User: A phenylalanine sits among aliphatic side chains on one helix of my target, the PTS EIIA type-4 domain-containing protein from Erysipelotrichaceae. How does this 75-residue minibinder meet it?

Target: MRKLVLFGEGNFGPALLESALIVGQHEADENTFALDGSNMIEFRRNFDSICNTVYNRDSLLLLCDISTSGIAREAWLVLEKRGLMNKALFVTGASVPTALAALVFKDLIDTDEELIKTLKAQSEQGLMFFEG

Starting binder: MTLEELFEKIEKVLKKFGAEEYIEEMRQKEDLDSDEMYLGLGAPLARLYHKTKDPEERREFKRVFRKVFDYFDSQ

The predicted pose of the binder on its target:
């Protein structure tokens, strides 16, 4: 099962999840987590706690604000320390379309290759430019 | 397979579980692009998948979703 974790600086993770659930009129399952990034020590502890629940057939789908954030770097370090990097799909620059697609497709699509294609397409469609 | 044939296949599954209203809503929307339709057809299957505790029903929803994936991947 994929464990979906949304995080970033400040309240990015919880706010992103809330917005995606409202926009999509969708519900989060028990394998969906949003972590506050306002306090690094609390973030690290909470993320590490989720990583501690990753077992044999589990994997992590991680949606974050930006690859260069301190919170994203900390998440990466926790994964590295626990030897979980090969069980994580790390998605940066996540938007509401990204999060909604993750909520919908995380358990319907078995391979990371197909999921990446889907998440990328949904994220790109969500960034539109209107002139006039 | 045509988009209408795909809708009919999904609608049969959704009717079995009392969720056909999601397809009717999709049929009423105009100007949806392929990515919007893909998400819209996936969402009700995801909801059913997460509500059920029956592994056979979960396999059925994933099998039906595979038809959705294949249709839009071929576009």
């Amino acid at each position: 099962m994929r464990k979906l974790v949304l995080f970033g600086e400040g309240n990015f993770g919880p706010a992103l999840l809330e917005s995606a659930l409202i926009v999509g009129q969708h519900e989060a399952d028990e394998n969906t987590f949003a972590l506050d990034g306002s306090n690094m020590i609390e973030f690290r502890r909470n993320f590490d706690s989720i990583c501690n629940t990753v077992y044999n057939r589990d994997s992590l789908l991680l949606l974050c604000d930006i690859s260069t954030s301190g919170i994203a770097r900390e998440a990466w370090l926790v994964l590295e320390k626990r030897g979980l990097m090969n069980k994580a799909l790390f998605v940066t620059g996540a938007s509401v379309p990204t999060a909604l697609a993750a909520l919908v497709f995380k358990d319907l699509i078995d391979t990371d290759e197909e999921l990446i294609k889907t998440l990328k397409a949904q994220s790109e469609q969500g960034l539109m430019f209107f002139e006039g | 397979m045509t988009l209408e044939e795909l809708f009919e296949k999904i609608e049969k599954v959704l009717k079995k579980f009392g969720a056909e209203e999601y397809i009717e809503e999709m049929r009423q929307k105009e100007d949806l692009d392929s990515d919007e339709m893909y998400l819209g057809l996936g969402a009700p299957l995801a909801r059913l998948y997460h509500k059920t505790k029956d592994p056979e029903e979960r396999r059925e929803f994933k099998r039906v979703f595979r038809k959705v994936f294949d249709y839009f991947d071929s576009q």

Expert: That is the target's Phe105, flanked by Val104 and Leu108. The binder covers this patch with its third and fourth helices, and makes polar contacts around the edge. These structures and binding effects are model predictions, and experiments might show something different.

User: With that binder as the template, what about threonine in place of Asp33 and glutamine in place of Leu39?

Expert: The pair is predicted to destabilize the complex greatly, leaving no reliable pose. In the template, Asp33 hydrogen-bonds to the target's Gln125, and Leu39 rests against its Leu100, Val104 and Phe105. A polar amide probably suits that greasy patch poorly, though either change could be responsible.

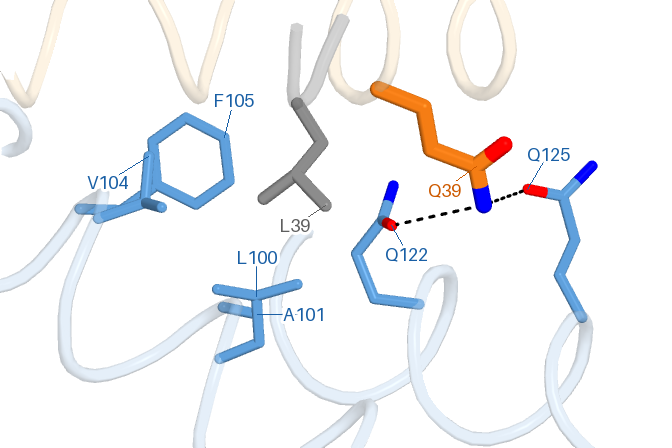
Glutamine in place of Leu39 near the target's Leu100, Val104 and Phe105, with the old side chain gray, the new one orange and target residues blue. The close-ups each come from a single predicted structure, whose polar contacts are dashed; the description keeps to bonds found in a majority of the models.

User: Aspartate in place of Glu8, and tyrosine in place of Phe69?

Expert: This variant is predicted to bind more tightly and becomes the template. Position 8 has no steady contact either way. Tyr69 lies against the target's Glu114 as phenylalanine does, and the binder's Tyr49 gains contact with the target's Met1. A hydroxyl may suit this charged edge, but no new hydrogen bond supports that.

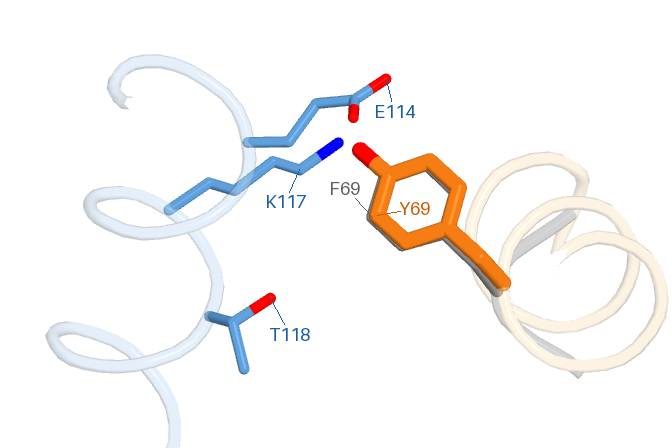
Tyrosine in place of Phe69, with the target's Glu114, Lys117 and Thr118.

User: Glutamate in place of Arg47, and lysine in place of Arg66?

Expert: By the model, binding is much less likely. Arg47 hydrogen-bonds to the backbone of the target's Gly24 and Gln25, whereas glutamate only grazes nearby His26. Lys66 preserves the salt bridge to the target's Glu114, so losing arginine's hydrogen-bond donors at 47 seems the likelier cause.

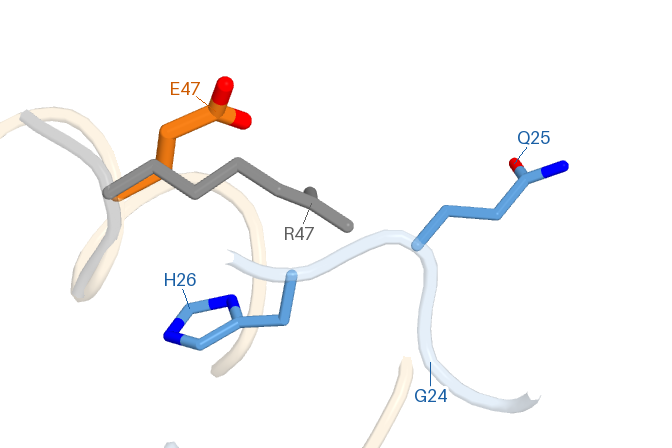
Glutamate in place of Arg47, with the target's Gly24, Gln25 and His26.

User: Histidine in place of Glu36, and threonine in place of Ala46?

Expert: Much weaker binding is predicted. Neither residue at 36 has a steady contact. Thr46 keeps alanine's contacts with the target's Val104 and Leu108 and adds a hydrogen bond to the Val104 backbone, while the binder's Arg47 comes off the target's His26. The branched side chain may crowd a tight spot, but the contacts don't settle it.

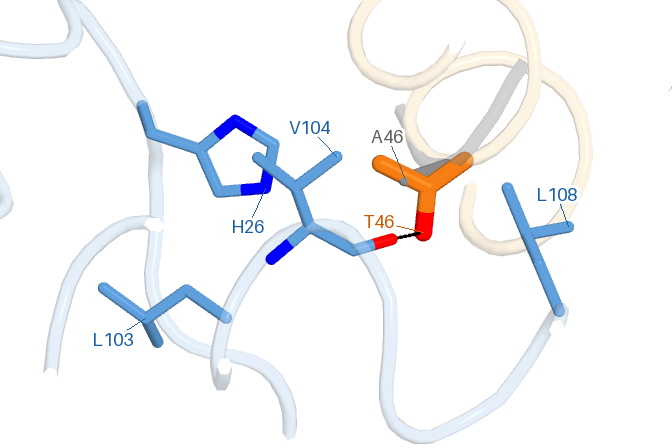
Threonine in place of Ala46, with the target's His26, Leu103, Val104 and Leu108.

User: Proline in place of Ala43, and aspartate in place of Arg47?

Expert: These are predicted to destabilize the complex severely, and the binder's placement becomes uncertain. Ala43 sits against the target's Val104, and proline there could distort the third helix. Aspartate also lacks the donors that Arg47 offers the target's backbone.

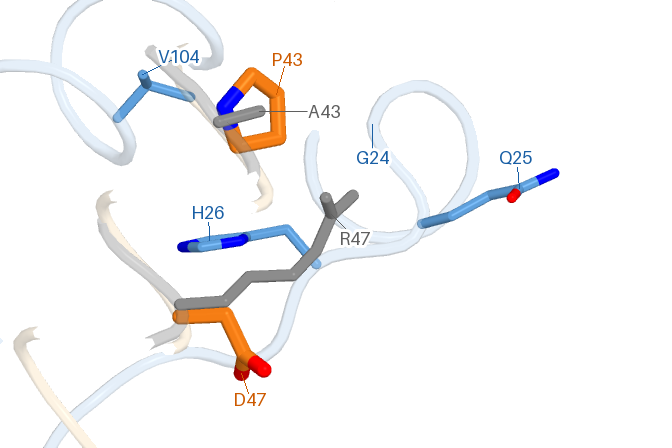
Proline in place of Ala43 and aspartate in place of Arg47, with the target's Gly24, Gln25, His26 and Val104.

User: Serine in place of His50, and methionine in place of Phe65?

Expert: The variant is far less likely to bind, by the model, which finds no dependable pose. His50 hydrogen-bonds to the target's Asp29 and Asp107, a span serine may be too short for. Phe65 covers the target's Phe105, Leu108 and Ile109, and flexible methionine may fit them less snugly.

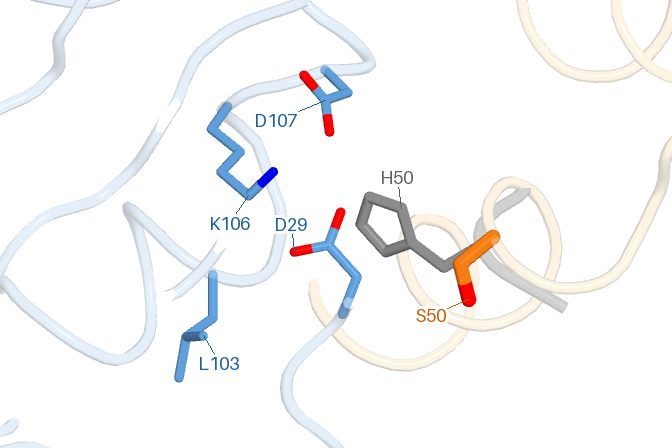
Serine in place of His50, laid onto the template's pose, with the target's Asp29, Leu103, Lys106 and Asp107.

User: Tyrosine in place of Lys62, and valine in place of Phe65?

Expert: The prediction is far weaker binding, with no trustworthy pose. Tyrosine cannot reproduce Lys62's salt bridge to the target's Asp110, and valine offers the hydrophobic patch much less surface than phenylalanine. Their effects can't be separated.

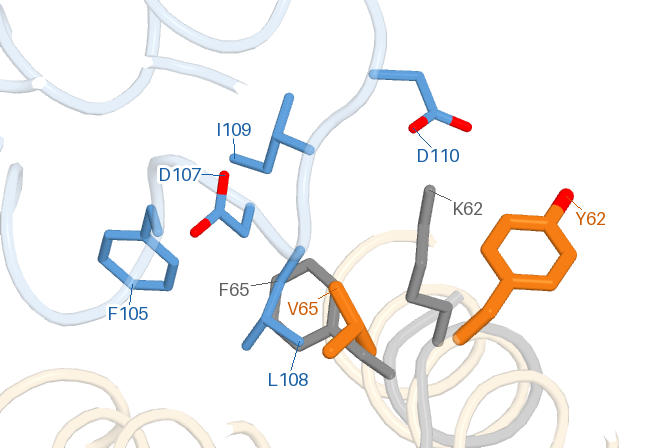
Tyrosine in place of Lys62 and valine in place of Phe65, laid onto the template's pose, with the target's Phe105, Leu108, Ile109 and Asp110.

User: Asparagine in place of Ser34, and glutamine in place of His50?

Expert: Predicted binding is about the same, so the template stays. Position 34 makes no lasting contact. Gln50 keeps the hydrogen bond to the target's Asp107 and trades the one to Asp29 for bonds to His26 and the Leu103 backbone. The binder's Lys53 also pairs with the target's Glu30. A donor with similar reach can apparently stand in for histidine.

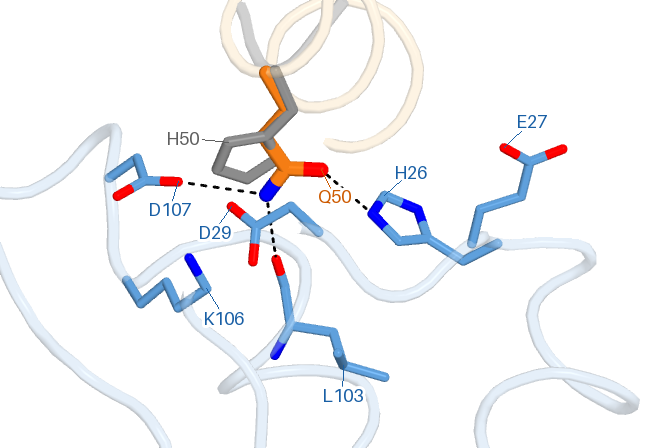
Glutamine in place of His50, with the target's His26, Asp29, Leu103 and Asp107.

User: Phenylalanine in place of Tyr38, and leucine in place of Pro44?

Expert: Together they are predicted to stabilize the complex, and both enter the template. Phe38 stays against the target's Phe105 but gives up tyrosine's hydrogen bond to Thr118, while the binder's Tyr69 gains contact with the target's Ile109. Position 44 has no steady contact, though removing a proline may firm up the third helix.

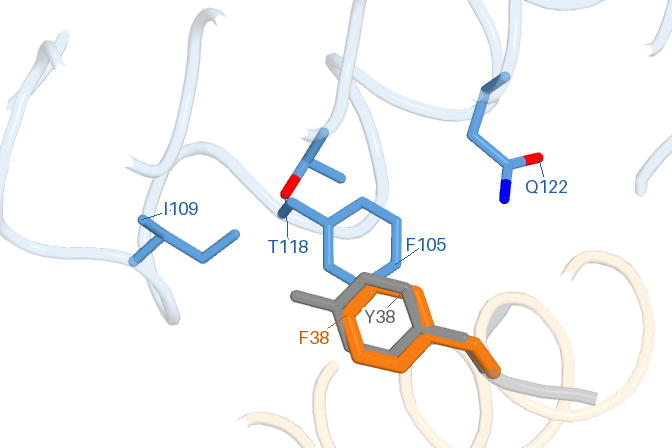
Phenylalanine in place of Tyr38, with the target's Phe105, Ile109, Thr118 and Gln122.

User: Lysine in place of Leu39, and isoleucine in place of Phe65?

Expert: Binding becomes much less likely, by the model, and no pose is convincing. Both original residues touch the target's Phe105. Lysine would bring a charge into that nonpolar patch, and isoleucine lacks the ring's broad face.

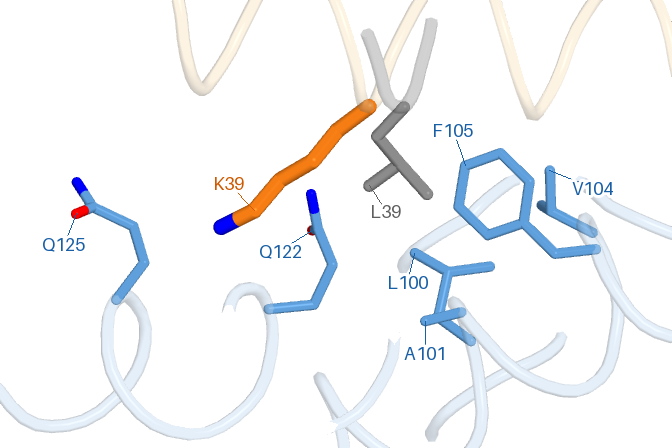
Lysine in place of Leu39, laid onto the template's pose, with the target's Leu100, Val104 and Phe105.

User: Aspartate in place of Tyr22, and isoleucine in place of Leu45?

Expert: Tighter binding is predicted, and this becomes the template. Leu45 only brushes the target's Leu108, whereas isoleucine settles against it. That extra hydrophobic contact is a plausible cause, although position 22, which has no steady target contact, could act through the binder's fold.

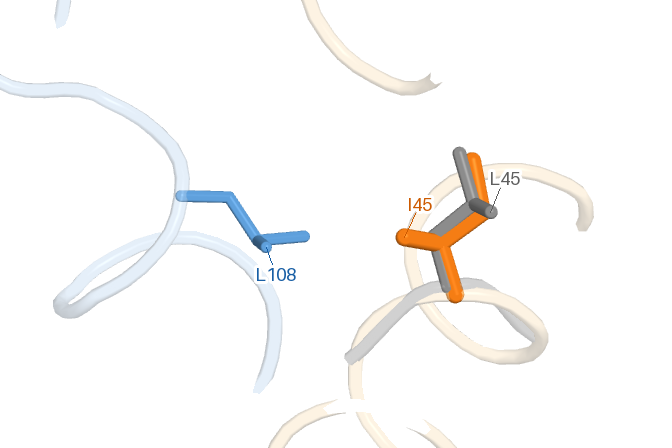
Isoleucine in place of Leu45, with the target's Leu108.

User: Tyrosine in place of Gly42, and arginine in place of Tyr49?

Expert: A large destabilization is predicted, with the pose left in doubt. Gly42 lightly touches the target's Val104, Phe105 and Leu108, probably leaving no room for a ring. Arginine also removes the aromatic face that Tyr49 lays on the target's Asp107 and Leu108.

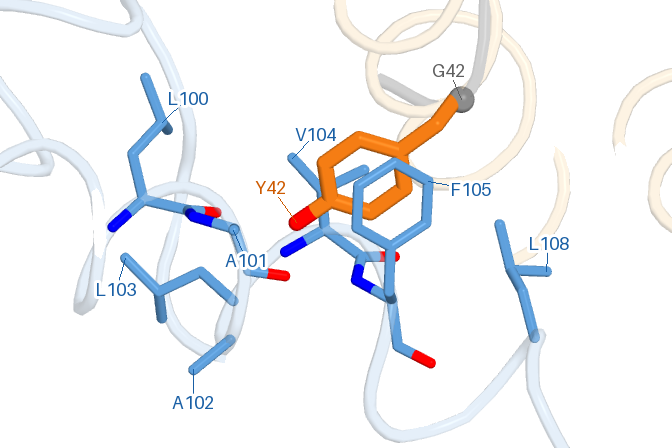
Tyrosine in place of Gly42, laid onto the template's pose, with the target's Val104, Phe105 and Leu108.

User: Isoleucine in place of Leu39, and alanine in place of Lys62?

Expert: This variant is predicted to bind much more weakly. Ile39 still meets the target's Val104 and Phe105 but swaps Leu100 for Ala101. Ala62 loses the salt bridge to the target's Asp110, and the binder's Asp35 loses its backbone hydrogen bond with the target's Gln122. Both shape and charge may matter.

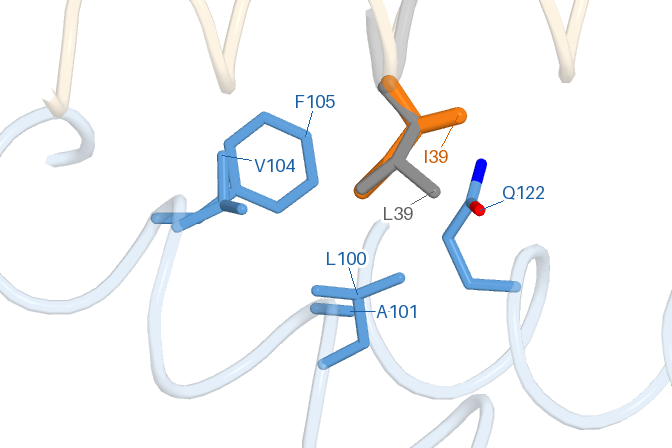
Isoleucine in place of Leu39, with the target's Leu100, Ala101, Val104, Phe105 and Gln122.

User: Isoleucine in place of Leu39 again, now with lysine in place of Ala46?

Expert: By the model, this too is far less likely to bind. Ile39 misses the target's Leu100 and Val104, and the bond to Gln122 again disappears. Lys46 reaches the target's Leu103 as well as Val104, bringing bulk and charge to a nonpolar spot. Leucine's shape may matter at 39, but isoleucine never appears alone.

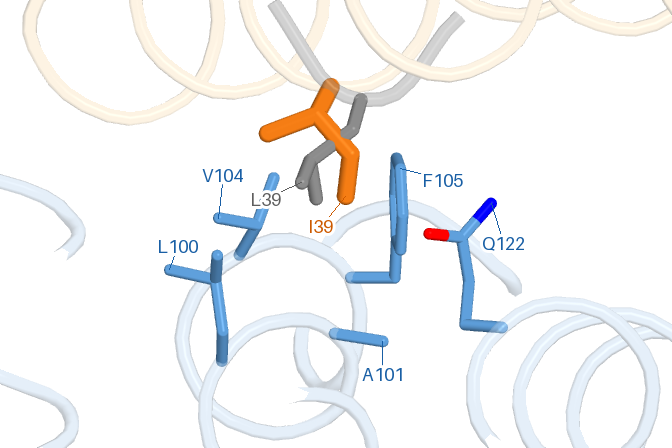
Isoleucine in place of Leu39, with the target's Leu100, Ala101, Val104 and Phe105.

User: Tyrosine in place of both Phe38 and Arg47?

Expert: The variant is predicted to bind more weakly. The pose shifts as Tyr38 regains its hydrogen bond to the target's Thr118 but leaves Phe105. Tyr47 loses even arginine's by now faint contact with the target's Gln25 and His26. The binder's Leu39 slips off the target's Leu100 and Val104, and its Asp35 nears the like-charged target Glu124. One hydrogen bond seemingly cannot repay these costs.

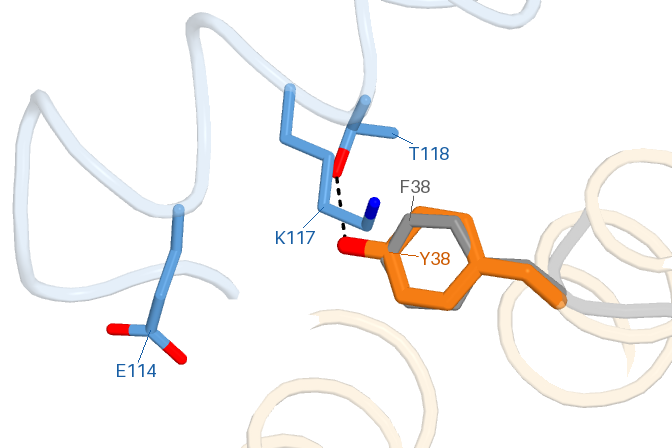
Tyrosine in place of Phe38, the old binder laid onto the new pose, with the target's Glu114, Lys117 and Thr118.

User: Lysine in place of Asp33, and glutamine in place of Glu36?

Expert: Predicted stability is essentially unchanged, and the template stays. Both original residues only skim the target's Gln125. Lys33 grazes the target's Met128 instead, and Gln36 has no steady partner, so this edge appears tolerant.

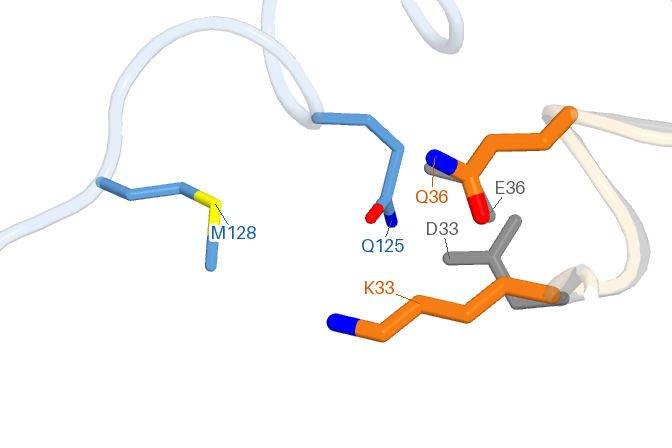
Lysine in place of Asp33 and glutamine in place of Glu36, with the target's Gln125 and Met128.

User: Asparagine in place of Lys62, and tryptophan in place of Phe65?

Expert: They are predicted to destabilize the complex substantially. Asn62 loses the salt bridge to the target's Asp110. Trp65 keeps all three of phenylalanine's hydrophobic partners, but the binder's Ala43 leaves the target's Val104, so the larger ring may also disturb the fit.

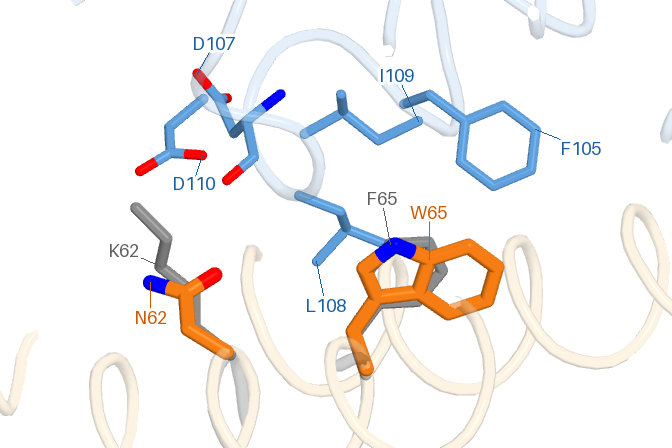
Asparagine in place of Lys62 and tryptophan in place of Phe65, with the target's Phe105, Leu108, Ile109 and Asp110.

User: Aspartate in place of His50, and tyrosine in place of Lys62?

Expert: Far weaker binding is predicted, without a credible pose. Aspartate would face the target's Asp29 and Asp107, likely turning hydrogen bonds into repulsion, and tyrosine removes the positive charge beside its Asp110.

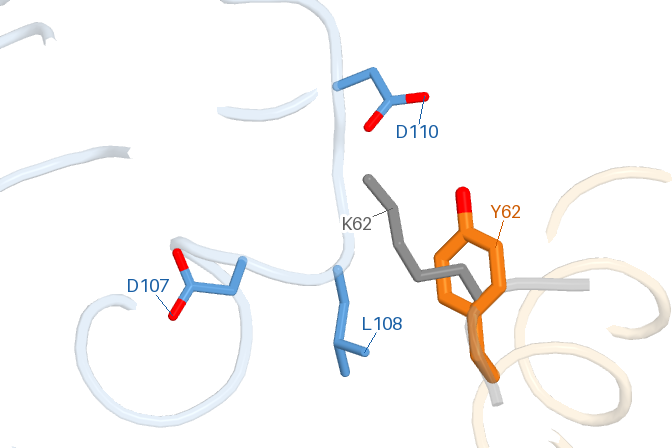
Tyrosine in place of Lys62, with the target's Asp107, Leu108 and Asp110.

User: Which design comes out best, and what does this target want?

Expert: The best carries Asp8, Asp22, Phe38, Leu44, Ile45 and Tyr69. It is predicted to bind much more tightly than the starting binder, with a confidently modelled interface.

Final binder: MTLEELFDKIEKVLKKFGAEEDIEEMRQKEDLDSDEMFLGLGALIARLYHKTKDPEERREFKRVFRKVYDYFDSQ

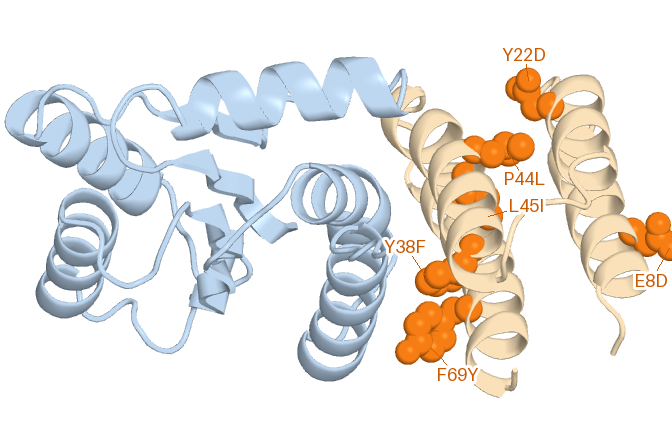
The final complex, with the target pale blue, the binder pale orange and side chains that differ from the start as orange spheres.

Expert: The predictions favor a closely fitted hydrophobic center: the binder's Phe38, Leu39 and Phe65 on the target's Phe105, and its Ile45 and Tyr49 on the target's Leu108. Near the target's Val104, they favor small residues at binder positions 42, 43 and 46.

Around that center, they favor a hydrogen-bond donor such as histidine or glutamine at 50, facing the target's Asp107, and Tyr69 against the target's Ile109 and Glu114. The binder's Lys53, Lys62, Arg66 and Asp73 pair with the target's Glu30, Asp110, Glu114 and Lys117, respectively.

Because the changes come in pairs, individual blame is an inference. Still, the predictions argue against polar or differently shaped residues at 39, replacing Phe65, bulk at 42 or 46, proline within the third helix, acids at 47 or 50, and losing the positive charge at 62.